Redesigning a minibinder for an Activator of Hsp90 ATPase homologue

A phenylalanine in a surface loop marks this binding site, lying between a helix on one side and tyrosine-bearing strands on the other. The target is an Activator of Hsp90 ATPase homologue 1/2-like C-terminal domain-containing protein from the Terrabacteria group. All structures and binding outcomes here come from prediction rather than experiment.

Target sequence: MTGFVATAETEIAASPERVWEVLTDPAQIRRFMFGAEVDTDWQPGSPIVWQGEYEGTRYEDKGTILAADPGKLLKLTHYSPLGGAPDLPENYHTLTYELTASEAGTHLSLSQDNNASPDEAEHARSMWTGHVDGIRAAAEGG

Starting minibinder, 90 residues: GEEEEEEEILEDIKDVIEETLGEGGFDKEFQKKFFKIIIKALKNKNIEEAEKEAMKAIKEVFEENGDEKLFNYLVYFLYWLFRIIRLRLQ

The predicted pose of the binder on its target:
């Protein structure tokens, strides 16, 4: 992919299998994604849709599952109309979650491509760091 | 009219902050400080610039605490808060 890449990482005191369970469980996703409802079968080639609502106002983001290797790799694309860009392939991001067994349990890395500048990549890195910290908290029991 | 809708949106922002940060264990004084940062960032700015300004302000206010996990949580919450703001301004 073109553009700048943002990467957020964390060490999680839980097995890669437990981290995978959290990452793909709709109930856990609602917790670490501020109420987002996910709809997908987690199969490569399938769509993934995120929906949310606050006080009658709704959003819908979408993408495609590119790879799903339990306990190792989740790769998907993501587009949000709220970003202001039209629904065209060049306005999608690819998100790549990599899970690696480590001495502490699991090393989780999340990358987002297609950031327009180094500053926007740094903004995304900060935001995704909070996201992966939320996954860590859920995986470690809460 | 438009002015009344903007005030309603600001009240919704306040409610989201109070609900989310209250459940996160942040006291009322913290919630008020956070809300003031958001209001200031939104003043006379387009939404994308406001989000960046709010992010910078959050970093400046909370950097001296030295709690990186707290900062990262607030940045992520700010991202979701601005999704609500964008949704309401459409």

The binder lays its fourth helix across that phenylalanine, target Phe34, with helices 1 and 3 touching the flanks. Each candidate is made by editing the template, the best design so far.

1. Y79V shrinks a helix 4 tyrosine that rests on target Met127. Predicted affinity decreases. Valine still reaches Met127, but other contacts disappear, including that of binder Trp80 with target Met33, so the ring may help seat the helix.

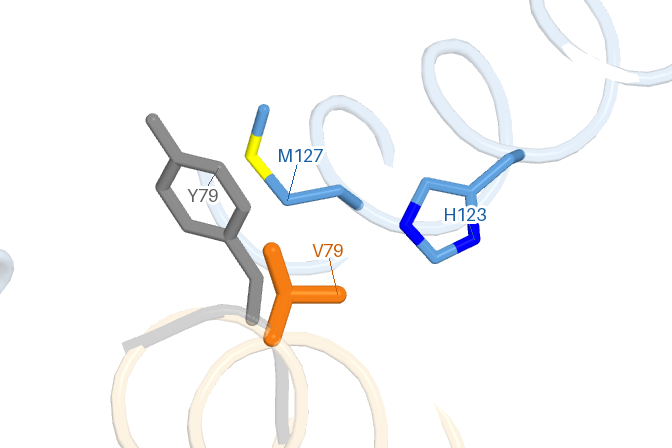
Y79V beside target His123 and Met127, with the old side chain gray, the new one orange and target residues blue. Each close-up shows one of several predicted models, with close polar atoms joined by dashes; only those that persist from model to model count as bonds in the text.

2. R83K changes a helix 4 arginine that lies against target Tyr59 and Leu82, forms a salt bridge with Asp61 and hydrogen-bonds to Ser80. The candidate is a better predicted binder and becomes the template. Lysine keeps the positive charge and the same partners, so the contacts leave the gain unexplained.

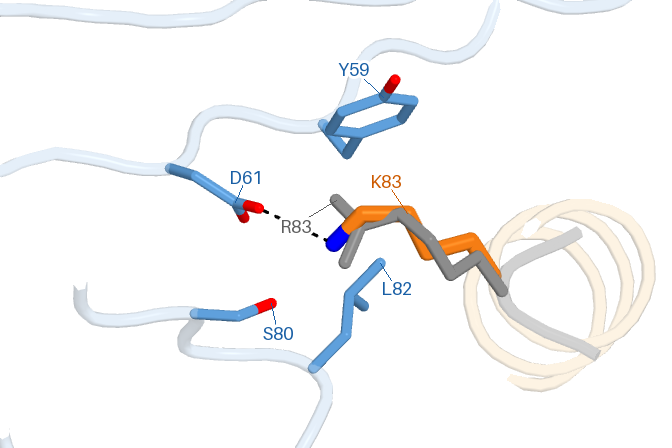
R83K among target Tyr59, Asp61, Ser80 and Leu82.

3. D12H/L87D alters a helix 1 aspartate near target Glu55 and a helix 4 leucine covering target Thr57, Arg58 and Tyr59. Predicted affinity falls sharply, and no reliable binding arrangement emerges. Pressing a carboxylate against the strand may cost it its surrounding water, though either edit could be responsible.

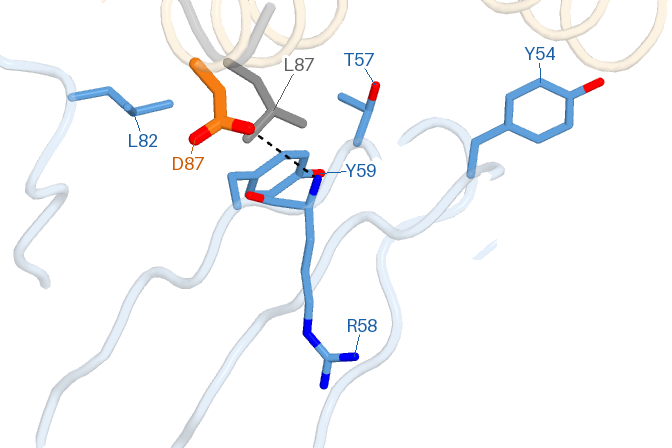
L87D near target Thr57, Arg58 and Tyr59.

4. W80M puts methionine in place of the helix 4 tryptophan that touches target Phe34 and Tyr59. The edit is computed to be unfavorable. Methionine meets target Met33 and Phe34, while binder Tyr76 loses its hydrogen bond to the backbone of target Phe32. A flexible chain probably braces this region less well than a broad ring.

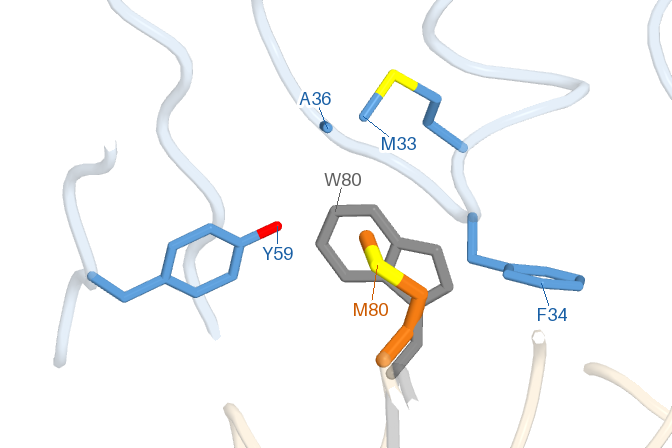
W80M with target Met33, Phe34 and Tyr59.

5. D12N neutralizes the helix 1 aspartate beside the similarly charged target Glu55. Predicted affinity is essentially unchanged, and the template stays. Asparagine hydrogen-bonds to Glu55, but the salt bridge from binder Lys52 to target Glu120 is lost, perhaps offsetting the benefit.

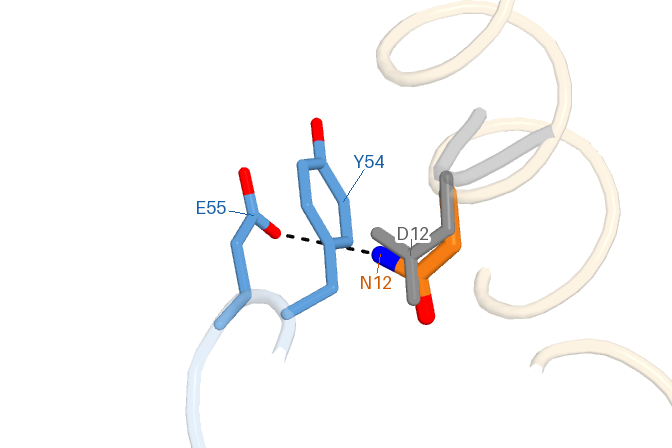
D12N next to target Tyr54 and Glu55.

6. V75M/W80S edits helix 4 at the valine touching target Ser126 and Met127 and the tryptophan touching Phe34 and Tyr59. This candidate comes out far behind in the prediction, without a dependable placement on the target. Small, polar serine probably leaves the hydrophobic loop uncovered, although the longer methionine could also interfere.

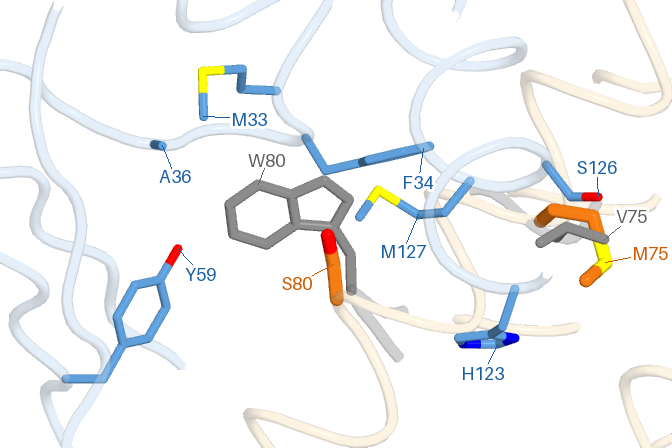
V75M/W80S laid onto the template's pose, with target Phe34, Tyr59, Ser126 and Met127.

7. K52H/Y76T replaces the helix 3 lysine paired with target Glu120, along with a helix 4 tyrosine. That tyrosine nestles among target Phe34, Met127, Gly130 and His131, hydrogen-bonding to His131 and the Phe32 backbone. Predicted affinity decreases greatly, and the binder's position becomes uncertain. Threonine's short reach is the likelier cause, but the edits are not separated.

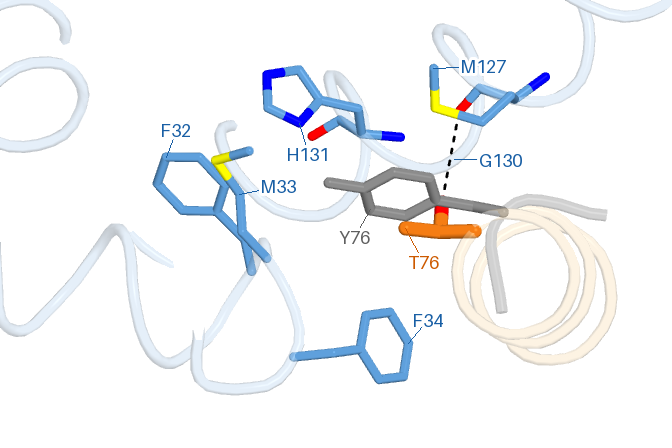
Y76T among target Phe32, Phe34, Met127 and His131.

8. E51H/R88Y changes a helix 3 glutamate that grazes target His123 and a helix 4 arginine that just reaches target Thr57. The result is a poorer predicted binder. Histidine remains peripheral and tyrosine settles against target Tyr54, but binder Lys52 loses its salt bridge and binder Arg86 its hydrogen bond to the backbone of target Leu82. Those losses may outweigh the added packing.

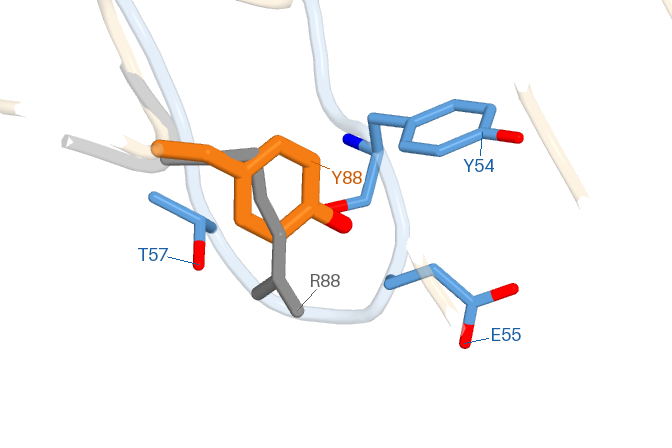
R88Y near target Tyr54, Glu55 and Thr57.

9. M55Y/I84L replaces a helix 3 methionine on target His123 and a helix 4 isoleucine on target Tyr54. Predicted affinity rises substantially, and both edits join R83K in the template. Each new residue keeps its predecessor's partner. Binder Phe71 now meets target Ser126 and binder Tyr76 leans on target Phe32, while binder Trp80 leaves target Tyr59. An aromatic ring against histidine, a differently branched side chain against tyrosine, or both may improve the seating.

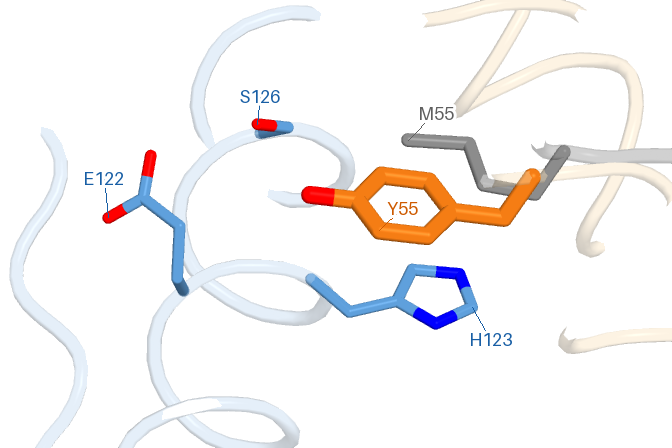
M55Y beside target Glu122, His123 and Ser126.

10. V75A/W80M reduces both the valine on target Ser126 and Met127 and the tryptophan now on Met33 and Phe34. The pair is computed to be unfavorable. Alanine retains valine's partners, but methionine holds only Phe34, and binder Tyr76 loses its hold on target Phe32. The resemblance to candidate 4 points toward W80M, leaving alanine's effect unclear.

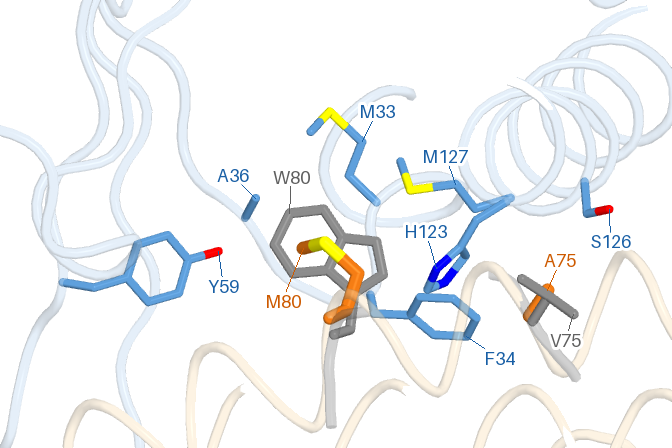
V75A/W80M with target Met33, Phe34, Ser126 and Met127.

11. F71H exchanges the helix 4 phenylalanine against target Ser126 for a smaller, more polar ring. Predicted affinity falls steeply. Histidine only brushes Ser126, and the salt bridge from binder Lys52 to target Glu120 disappears. These changes seem modest for so large an effect, so phenylalanine may also support the binder's own helix packing.

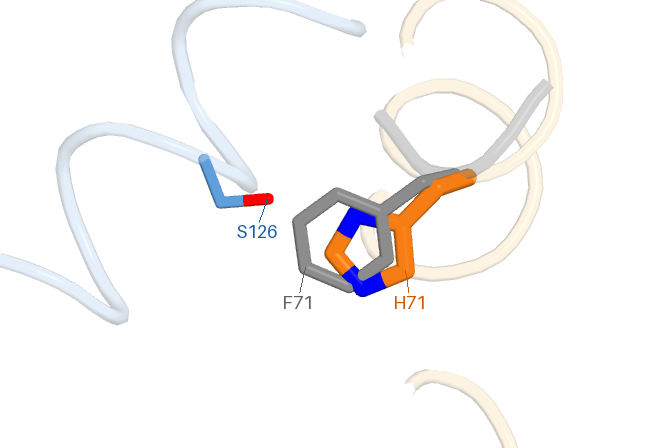
F71H beside target Ser126.

12. I47V/Y76F shortens a helix 3 isoleucine with no lasting target contact and removes the hydroxyl of the tyrosine bonded to target Phe32 and His131. The candidate comes out behind in the prediction. Valine likewise stays off the interface, while phenylalanine keeps most of the ring's packing but neither hydrogen bond, the probable source of the loss.

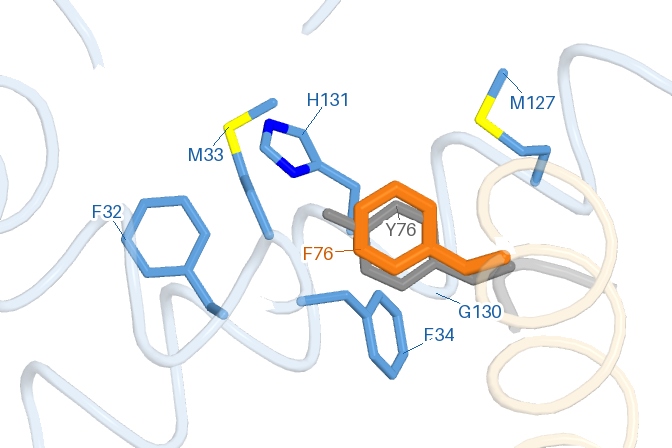
Y76F among target Phe32, Phe34, Met127 and His131.

13. N72K/L87Y enlarges two helix 4 residues, the asparagine on target Thr129 and the leucine over Thr57, Arg58 and Tyr59. This is a much poorer predicted binder, with no trustworthy bound arrangement. Tyrosine could crowd the strand, or lysine could fit badly against the target helix; the pair cannot distinguish these possibilities.

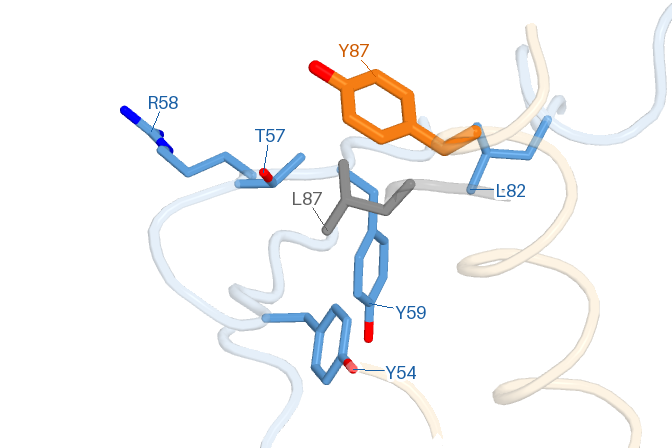
L87Y near target Thr57, Arg58 and Tyr59.

14. Y76F, now alone, removes the hydroxyl that links binder Tyr76 to target His131 and the Phe32 backbone. Predicted affinity decreases. The ring still sits among target Phe34, Met127, Gly130 and His131, but the hydrogen bonds and the packing against Phe32 are gone. Isolating the edit suggests that the hydroxyl itself matters, by satisfying polar groups in a largely hydrophobic pocket.

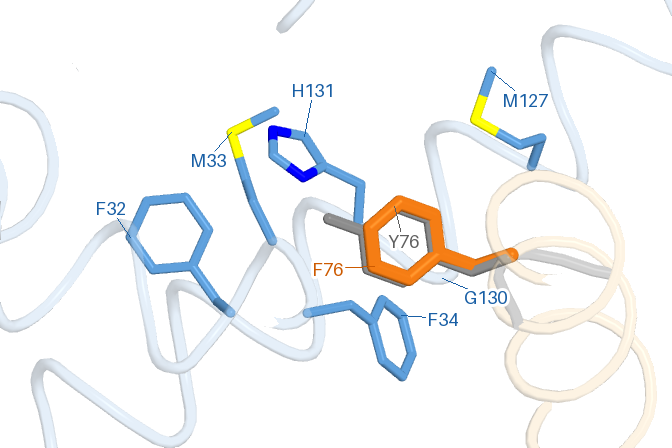
Y76F with target Phe32, Phe34, Gly130 and His131.

15. L87A trims the helix 4 leucine lying across target Thr57, Arg58 and Tyr59. Predicted affinity holds about level, and the edit is not kept. Alanine only skims the strand, while binder Glu19 gains a hydrogen bond to target Tyr54. Leucine's packing appears dispensable or replaceable, so its loss alone is unlikely to explain candidates 3 and 13.

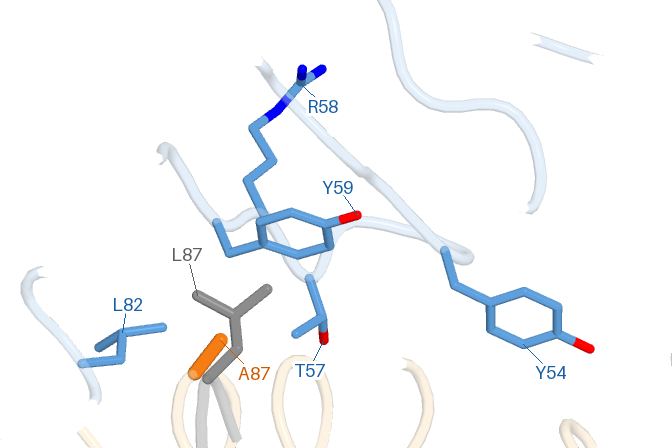
L87A beside target Thr57, Arg58, Tyr59 and Leu82.

16. K69E/Y76F reverses the charge of a helix 4 lysine near target Arg136 and again removes the hydroxyl bonded to target Phe32 and His131. The combination is computed to be unfavorable. Glutamate forms a salt bridge with Arg136 but also approaches the negative target Asp133. Any benefit seems too small to cover the hydrogen bonds that phenylalanine lacks.

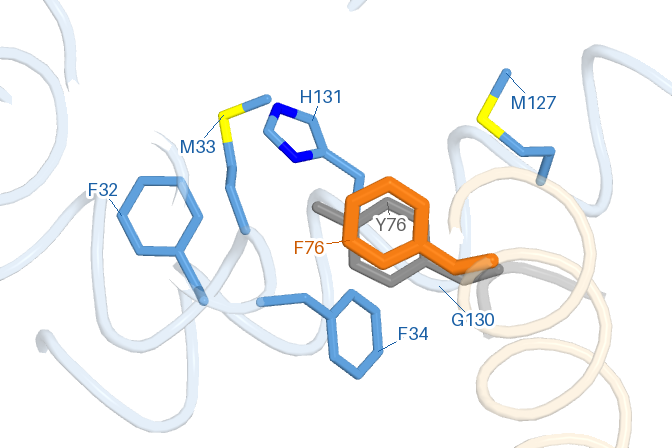
Y76F near target Phe32, Met33, Phe34 and His131.

17. V75I adds a carbon to the helix 4 valine on target Ser126 and Met127. Predicted affinity scarcely moves, and the template is retained. Isoleucine touches the same residues, suggesting room for a little more bulk but no reward for it.

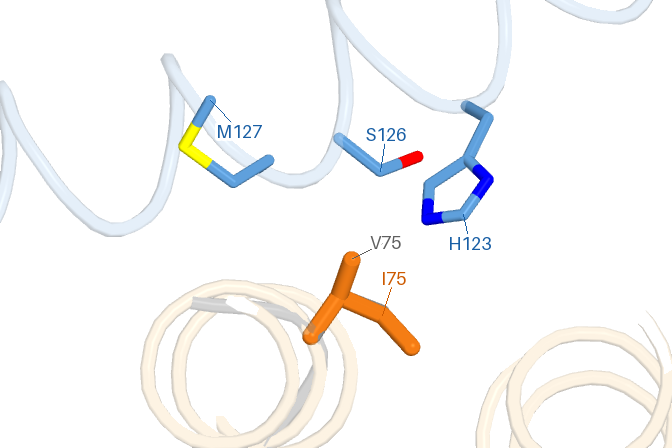
V75I beside target His123, Ser126 and Met127.

The best design overall is candidate 9, which carries M55Y/R83K/I84L and is a far better predicted binder than the start, with a confidently modelled interface.

Final sequence: GEEEEEEEILEDIKDVIEETLGEGGFDKEFQKKFFKIIIKALKNKNIEEAEKEAYKAIKEVFEENGDEKLFNYLVYFLYWLFKLIRLRLQ

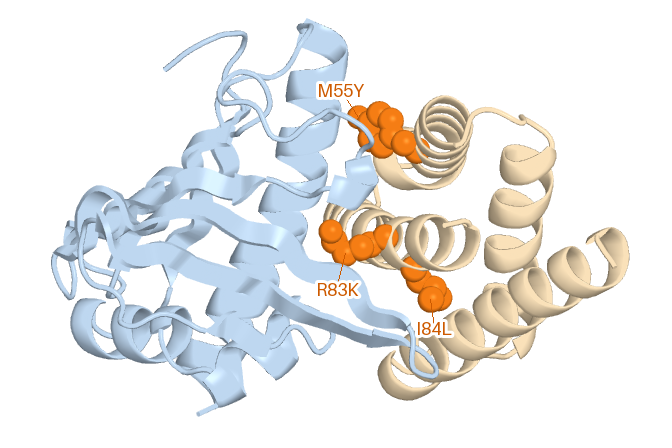
The final complex, with the target pale blue, the binder pale orange and the M55Y/R83K/I84L side chains as orange spheres.

Against this target, the predictions favor an aromatic face on binder helix 4. Position 76 calls for tyrosine, with its ring against target Phe34 and its hydroxyl bonded to Phe32 and His131. Around it, binder Trp80 covers target Met33 and Phe34, binder Tyr79 rests on target Met127, and binder Phe71 meets target Ser126. Lysine is preferred to arginine at 83, opposite target Asp61. Tyrosine at 55 and leucine at 84, facing target His123 and Tyr54, are favored as a pair.

The predictions tolerate isoleucine at binder position 75, alanine at 87 and asparagine at 12. They argue against shrinking the helix 4 aromatics or dropping the Tyr76 hydroxyl, even in exchange for a new salt bridge. Aspartate or tyrosine at 87 also looks risky, although each appears only alongside another edit.